# Mutations in a nanobody against a bacterial cupin domain-containing protein

The target is a bacterial cupin domain-containing protein, with the sequence: MAGYYVDIEKRTRENKNFREVLFTGQLIQLVVMSLKPGEEIGLETYVDTDQYISVEDGNGKAIVDEIVYELKPGSALVIPAGTEYNIINTSTTEALKLSTVYIPPDYAEGTIDRTKSEGIGYGRGPDN

The starting nanobody, numbered sequentially rather than by an antibody scheme: EVQLVESGGGLVQAGGSLRLSCVASGITISGLKMAWYRQPPGNERDWVATILNDWTKYADSVKGRFTVSRDNAKNTLYLQMNSLEPEDTATYYCWDKTNRIWGQGTLVTVSS

Co-folded model of the target and the binder:
């Protein structure tokens, strides 16, 4: 296979699933997410996975170890493994569209979570 | 049905070593993200180590002392624990992150 190519901006904007895994490599995983108005990922910590999150459309905020960052198209965020964070869609009318890279992969290849409830707990370690 | 069964726990003196095993049945662990967690008495489960193919990562508290490994032919995940300390006392659990399946746990007690 000659790698994986996608128009990530377009694919991320068109995605309506809460989370959809686009590509799973040995050390890297490409994922798109869509948060409905007012929706949030929820407070979570990935103990063994670094994340790069890029905002492709919409507005929101990230809370990373209690520090608040404003999110807009073109924003990028790196969350090291073990860092507690949340992403919140602050719009009342528009979706927040994110592309995310996990290093290393965290989700099963080909995972599609249509809603947030389908995604709760799957992408993180045990809830206690 | 899918099961993960840990073994190898027991009582060991501080400074000693143990090797834990996690045997999987009903699934093939090759290519899966697998981890070890531990639950000290009266506390929540803490992450210990993760393995995905040849990639490994360790919690700071065990780095340099513990080694996670896998034998795909035996469908078994291992945790080699060296230089054990009393604070390593816990029930150790095997975790299949990909399928979200826990083992039953094996108790490790480290005496001073």
């Amino acid at each position: 296979m000659a790698g994986y190519y996608v128009d990530i901006e377009k694919r991320t904007r068109e995605n309506k699933n809460f989370r959809e895994v686009l590509f799973t490599g040995q050390l890297i995983q490409l994922v798109v997410m869509s948060l409905k108005p007012g929706e949030e990922i929820g407070l979570e910590t990935y103990v063994d996975t670094d994340q790069y999150i890029s905002v492709e459309d919409g507005n929101g905020k990230a809370i990373v170890d209690e520090i608040v960052y404003e999110l807009k198209p073109g924003s990028a965020l790196v969350i090291p493994a073990g860092t507690e964070y949340n992403i919140i869609n602050t719009s009342t009318t528009e979706a927040l569209k994110l592309s995310t890279v996990y290093i290393p992969p965290d989700y099963a290849e080909g995972t599609i979570d249509r809603t947030k409830s389908e995604g709760i707990g799957y992408g993180r370690g045990p809830d206690n | 049905e899918v099961q993960l069964v840990e073994s190898g726990g027991g009582l060991v003196q501080a400074g000693g070593s143990l090797r834990l095993s996690c045997v999987a049945s009903g699934i093939t662990i090759s290519g899966l993200k697998m981890a070890w967690y531990r639950q000290p008495p009266g506390n929540e489960r803490d992450w210990v180590a993760t393995i995905l193919n040849d990639w490994t990562k360790y919690a700071d508290s065990v780095k340099g002392r513990f080694t996670v490994s896998r034998d795909n032919a035996k469908n078994t995940l291992y945790l080699q624990m060296n230089s054990l300390e009393p604070e390593d006392t816990a029930t150790y659990y095997c975790w299949d992150k990909t399928n979200r399946i826990w083992g039953q746990g094996t108790l490790v007690t480290v005496s001073s």

All structures and outcomes here are computed rather than measured, and each effect comes from comparing predicted interfaces.

## K33→E + T50→I + L52→D + R100→Y

This mutant is a far weaker predicted binder than the template, the best design so far and here the starting nanobody. In the template, K33 of CDR1 forms salt bridges with target D48 and D106, and hydrogen bonds with target T49 and the P105 backbone. In CDR2, T50 hydrogen-bonds to target D48 and L52 rests against P104 and P105, while R100 of CDR3 lies against target Y122. The mutant has no reliable pose. New acids beside the target's aspartates plausibly repel them, although no single mutation can be blamed.

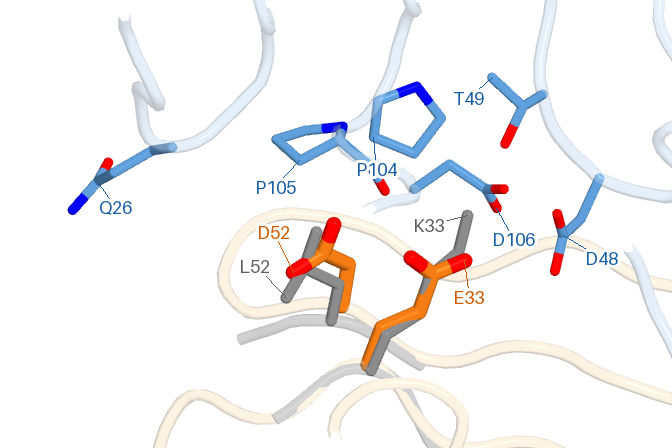
K33→E and L52→D, overlaid on the template's pose near target D48, P104, P105 and D106, with old side chains gray, new ones orange and target residues blue. Only one of the repeated predictions is pictured each time, with dashes for its possible hydrogen bonds; the discussion ignores those that don't recur across predictions.

## T98→R + R100→G

Introducing T98→R + R100→G into CDR3 brings a steep decline in predicted binding. The template's T98 touches target A108 and its R100 leans on target Y122, but the mutant cannot be placed with confidence. Glycine removes a side chain and may loosen the loop, while arginine puts a long, charged group beside a small nonpolar residue. Either could contribute.

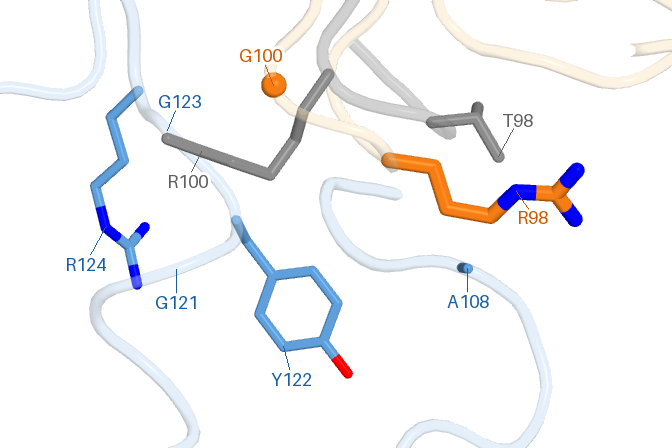
T98→R and R100→G beside target A108 and G121 to R124.

## K57→T

In the K57→T mutant, the modelled association with the target is weaker than in the template. K57 of CDR2 lies against target D48, and with threonine the pose becomes uncertain. Although this lysine forms no salt bridge, its reach and positive charge probably suit the acidic surroundings.

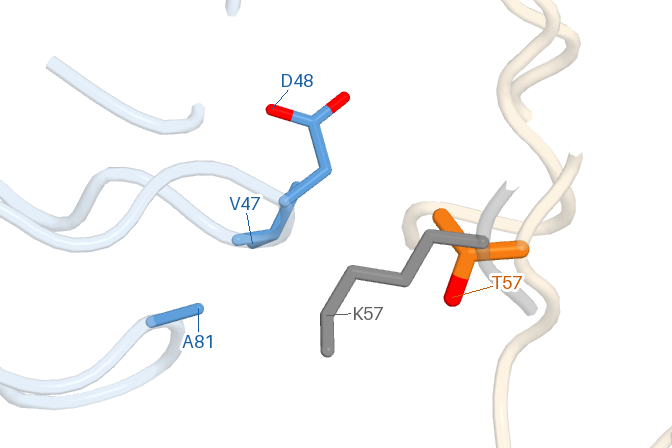
K57→T with target V47, D48 and A81.

## G31→N + L32→N + K33→R + N99→A

Set against the template, this mutant is expected to bind much more weakly. G31 and L32 of CDR1 and N99 of CDR3 have no persistent target contacts, so only the K33 mutation directly alters the interface. Arginine keeps the charge, but its broad guanidinium group may fit poorly between target D48 and D106. The other mutations could also reshape the loops, and no dependable pose emerges to separate these explanations.

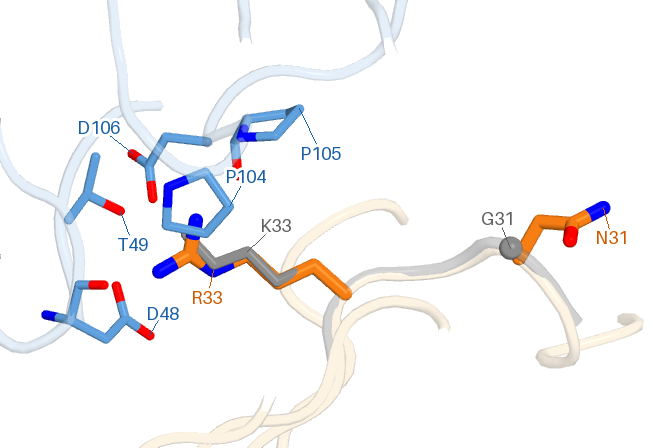
K33→R and G31→N, superimposed on the template's pose near target D48, T49 and P104 to D106.

## L52→N

L52→N produces a large drop in predicted binding. The CDR2 leucine covers target P104 and P105, whereas the mutant finds no convincing pose. Asparagine is close to leucine in size, so polarity is the likely problem: proline rings offer a hydrocarbon surface and no backbone NH to partner an amide.

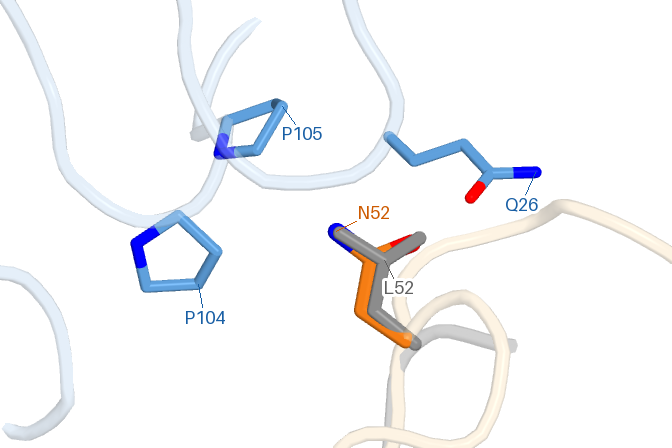
L52→N, overlaid on the template's pose beside target Q26, P104 and P105.

## K97→H + R100→Y

With K97→H + R100→Y in CDR3, the computed interaction is stronger than in the template. K97 forms a salt bridge with target D106 and hydrogen bonds to the backbone of target Y122 and R124. H97 instead sits against D106 and hydrogen-bonds to both its side chain and its backbone, while Y100 preserves the contact with Y122. The compact imidazole may fit D106 more precisely, though the gain belongs to the pair. It comes despite framework E44 now lying near the like-charged target D127. Both mutations enter the template.

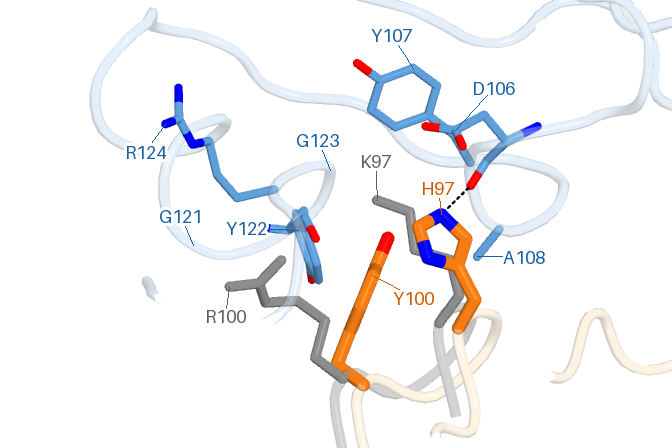
K97→H and R100→Y with target D106 to A108 and G121 to R124.

## T50→R

The T50→R mutant is a far poorer predicted binder than the new template. T50 of CDR2 nestles against target D48 and hydrogen-bonds to it, and arginine leaves the pose unresolved. A positive charge might seem suited to an aspartate, but the binder's K33 already pairs with D48, and there is probably room here only for a short side chain.

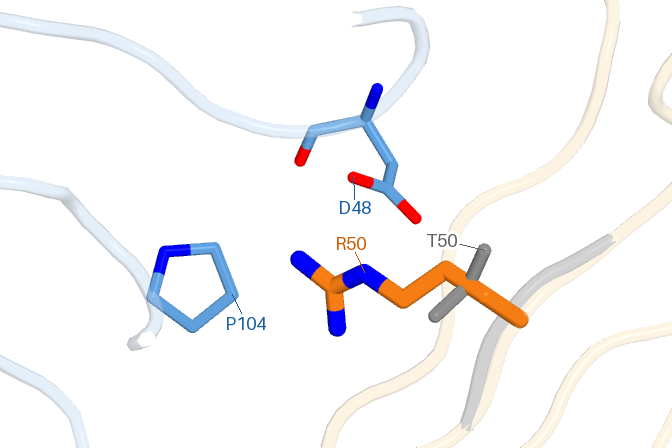
T50→R, laid onto the template's pose near target D48 and P104.

## H97→L

Introducing H97→L sharply reduces predicted binding, and no trustworthy pose remains. Leucine offers similar bulk at this CDR3 position but cannot reproduce histidine's hydrogen bonds to target D106. Since both lysine and histidine engage that aspartate, the site appears to need a hydrogen-bond donor.

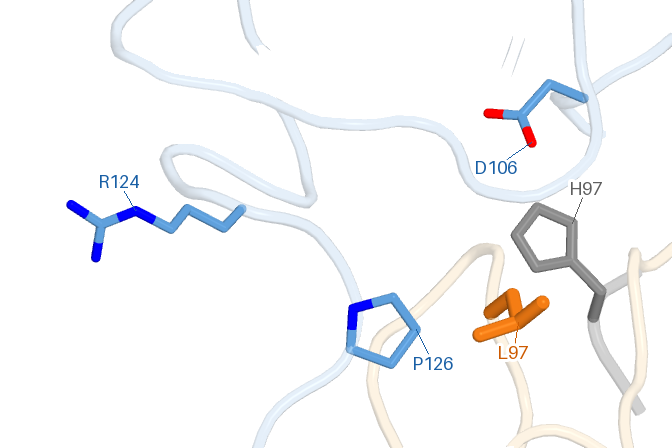
H97→L with target D106, R124 and P126.

## T98→F

In the T98→F mutant, the modelled hold on the target is firmer than in the template. By this stage, T98 of CDR3 no longer touches the target consistently. Phenylalanine reaches across target D106, Y107 and A108, and its flat ring probably helps by covering loop surface that threonine leaves exposed. F98 is carried forward.

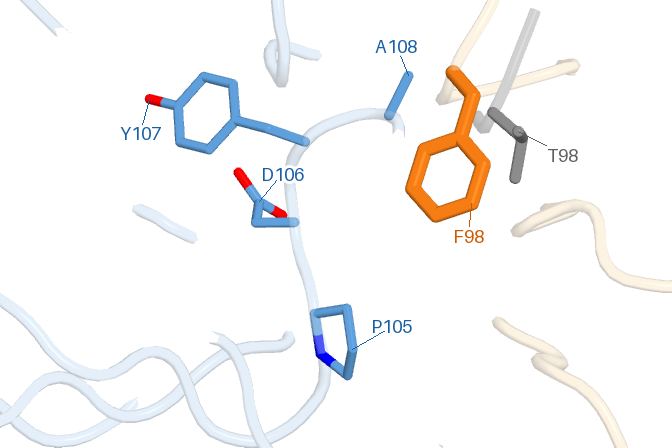
T98→F beside target P105 to A108.

## K33→W

Compared with the template, the K33→W mutant is predicted to bind much less well. Tryptophan cannot form the CDR1 lysine's salt bridges with target D48 and D106, and its rigid ring is unlikely to reproduce the hydrogen bonds to T49 and P105. The pose becomes unreliable. Together with the glutamate and arginine mutants, this suggests a need for both positive charge and a slender shape.

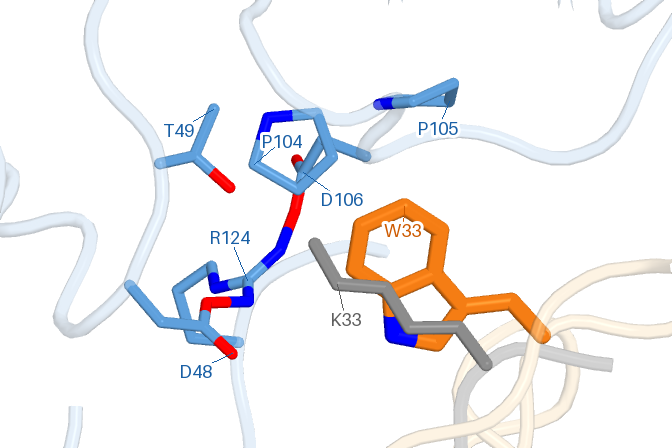
K33→W among target D48, T49, P104 to D106 and R124.

## W55→L + K57→Y

Introducing W55→L + K57→Y into CDR2 lowers predicted binding. W55 spans target L27, D48 and P104, but leucine retains only L27. Tyrosine at position 57 touches target P104 in place of D48. Neither position now contacts D48, and the new ring apparently does not compensate. The loss of K57 may matter, as it does with threonine, but the two mutations are not separated here.

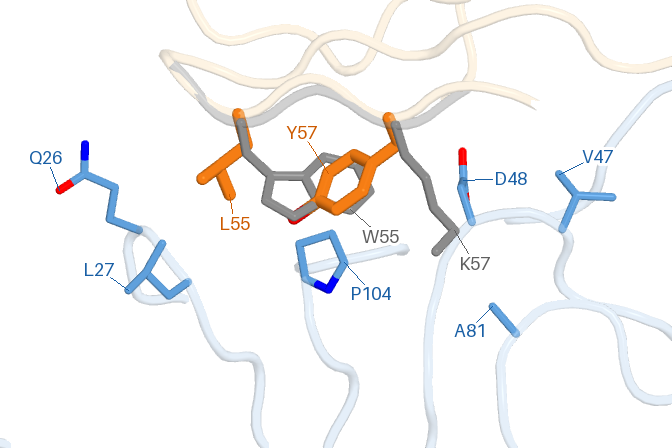
W55→L and K57→Y with target L27, V47, D48 and P104.

## F98→V

With F98→V, the computed interaction is far weaker than in the template. Where the CDR3 phenylalanine covers target D106 to A108, valine only grazes A108. Hydrophobicity alone therefore seems insufficient without the ring's reach and area. The contacts do not fully explain the size of the loss, since the similarly small threonine serves in earlier templates.

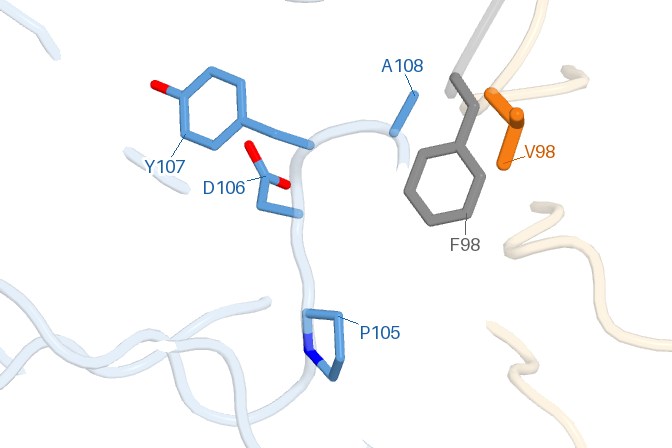
F98→V beside target P105 to A108.

## H97→Y + Y100→H

Measured in prediction against the template, this CDR3 mutant is a much weaker binder and has no well-defined pose. Y100 now only brushes target Y107 and Y122 to R124, so it has little contact to lose. The likelier cause is the loss of H97, since tyrosine carries its donor too far out to easily mimic histidine's bonds to target D106, but neither mutation is isolated.

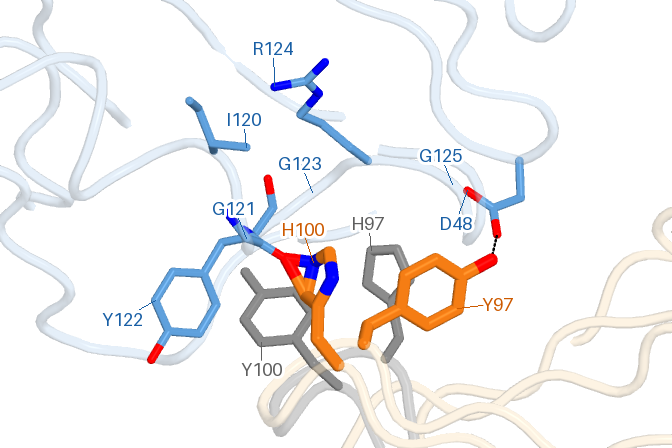
H97→Y and Y100→H with target D48 and I120 to G125.

## L52→H + F98→Y

L52→H + F98→Y causes a large fall in predicted binding, with no credible pose. Both mutations add polarity to a nonpolar side chain: L52 of CDR2 lies on target P104 and P105, and F98 of CDR3 on target D106 to A108. Histidine may share asparagine's mismatch with the prolines, so the effect of the tyrosine hydroxyl remains unknown.

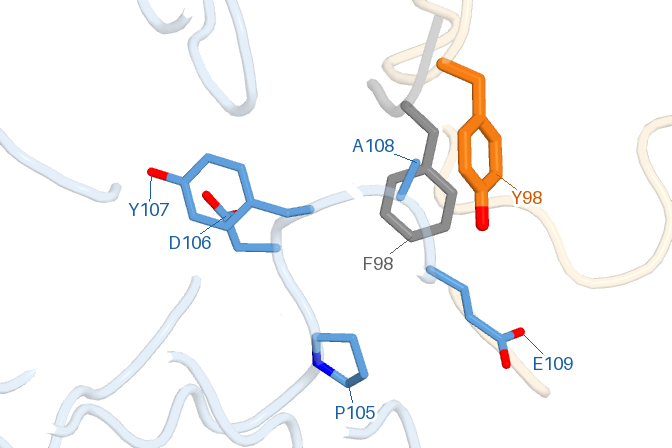
F98→Y, superimposed on the template's pose beside target P105 to E109.

## T50→K + L52→Y + H97→W + Y100→R

In this mutant, the modelled association is much weaker than in the template, and the binder's placement is uncertain. Larger side chains replace T50 at target D48, L52 at the target prolines and H97 at target D106, so crowding and lost hydrogen bonds are plausible causes. Y100→R restores the starting residue at a lightly engaged position, and its own effect cannot be separated.

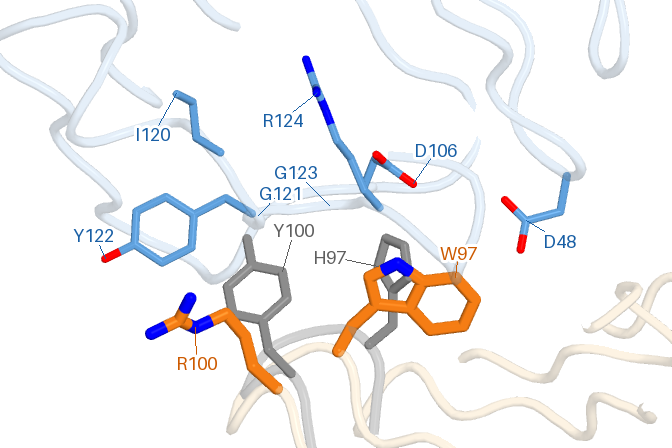
H97→W and Y100→R, overlaid on the template's pose near target D48, D106 and I120 to R124.

## L52→F + W55→K + F98→K + Y100→M

Relative to the template, this mutant is expected to be a far weaker binder. Flexible, charged lysines replace the rings of W55, which meets target L27, D48 and P104, and F98, which covers target D106 to A108. Phenylalanine adds bulk at the target prolines, and methionine replaces the loosely engaged Y100. Lost aromatic surface is a reasonable explanation, but without a firm pose it remains tentative.

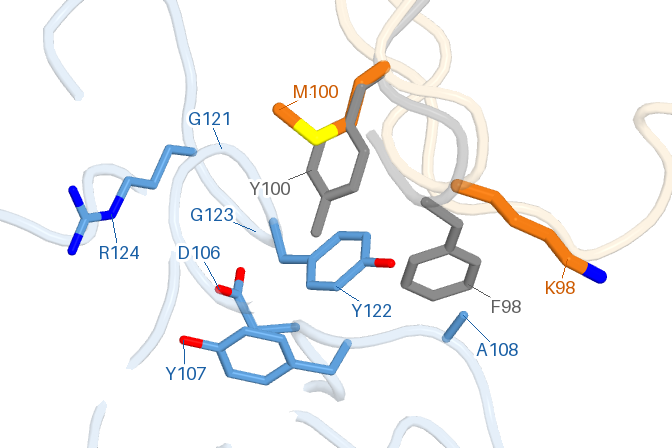
F98→K and Y100→M, laid onto the template's pose near target D106 to A108 and G121 to R124.

## N53→Y + W55→F + T56→I + Y100→R

Introducing these mutations improves predicted binding. In CDR2, Y53 reaches target Q26, whereas asparagine has no lasting contact. F55 keeps target P104 while giving up L27 and D48, and position 56 has no regular contact before or after. In CDR3, the restored R100 lies along target Y122 and hydrogen-bonds to the G121 backbone, replacing tyrosine's glancing touches. The added contacts at 53 and 100 may outweigh those lost at 55, but none can be credited alone. All four mutations are retained.

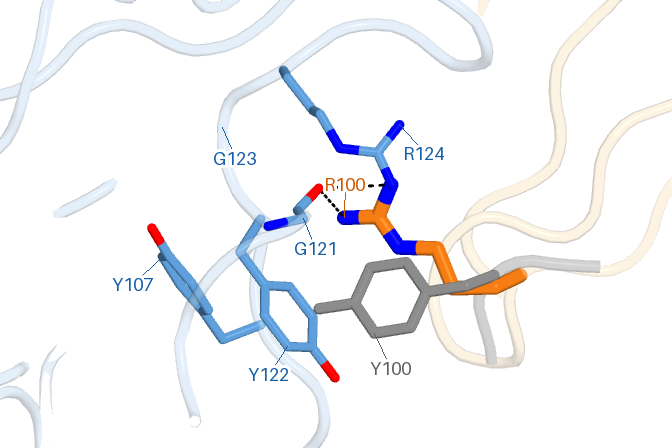
Y100→R with target Y107 and G121 to R124.

## The final design and what the predictions favor

The best design overall carries N53→Y + W55→F + T56→I + K97→H + T98→F. It is predicted to bind far better than the starting nanobody, with a confidently modelled interface.

Its sequence is: EVQLVESGGGLVQAGGSLRLSCVASGITISGLKMAWYRQPPGNERDWVATILYDFIKYADSVKGRFTVSRDNAKNTLYLQMNSLEPEDTATYYCWDHFNRIWGQGTLVTVSS

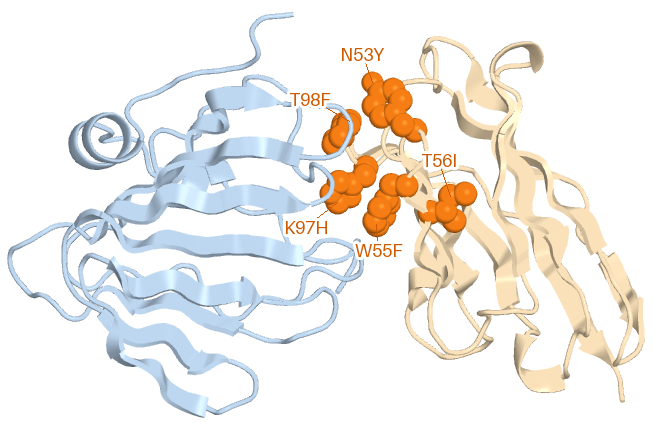
The final complex, with the target pale blue, the binder pale orange and side chains that differ from the start as orange spheres.

The predictions favor precisely sized polar partners for the target's loop aspartates, D48 and D106. On the binder, this means a lysine at 33 bridging both, a short hydrogen-bonding threonine at 50, a lysine at 57 alongside D48, and a compact donor such as histidine at 97 for D106.

Around this center, they favor nonpolar cover: binder L52 on target P104 and P105, and F98 across target P105 to A108. With less certainty, they support aromatic rings at 53 and 55, facing target Q26 and P104, and arginine at 100, facing target G121 and Y122. The binder's W47 meets target V47 and D48, and its Y37, W95 and W102 meet target P126, although none of these residues is tested by mutation.

The changes to avoid are replacing K33, lengthening residue 50, making residue 52 polar, shortening residue 57, removing the donor at 97 and shrinking the ring at 98. Near this target's aspartates, positive charge appears useful only when the side chain also fits.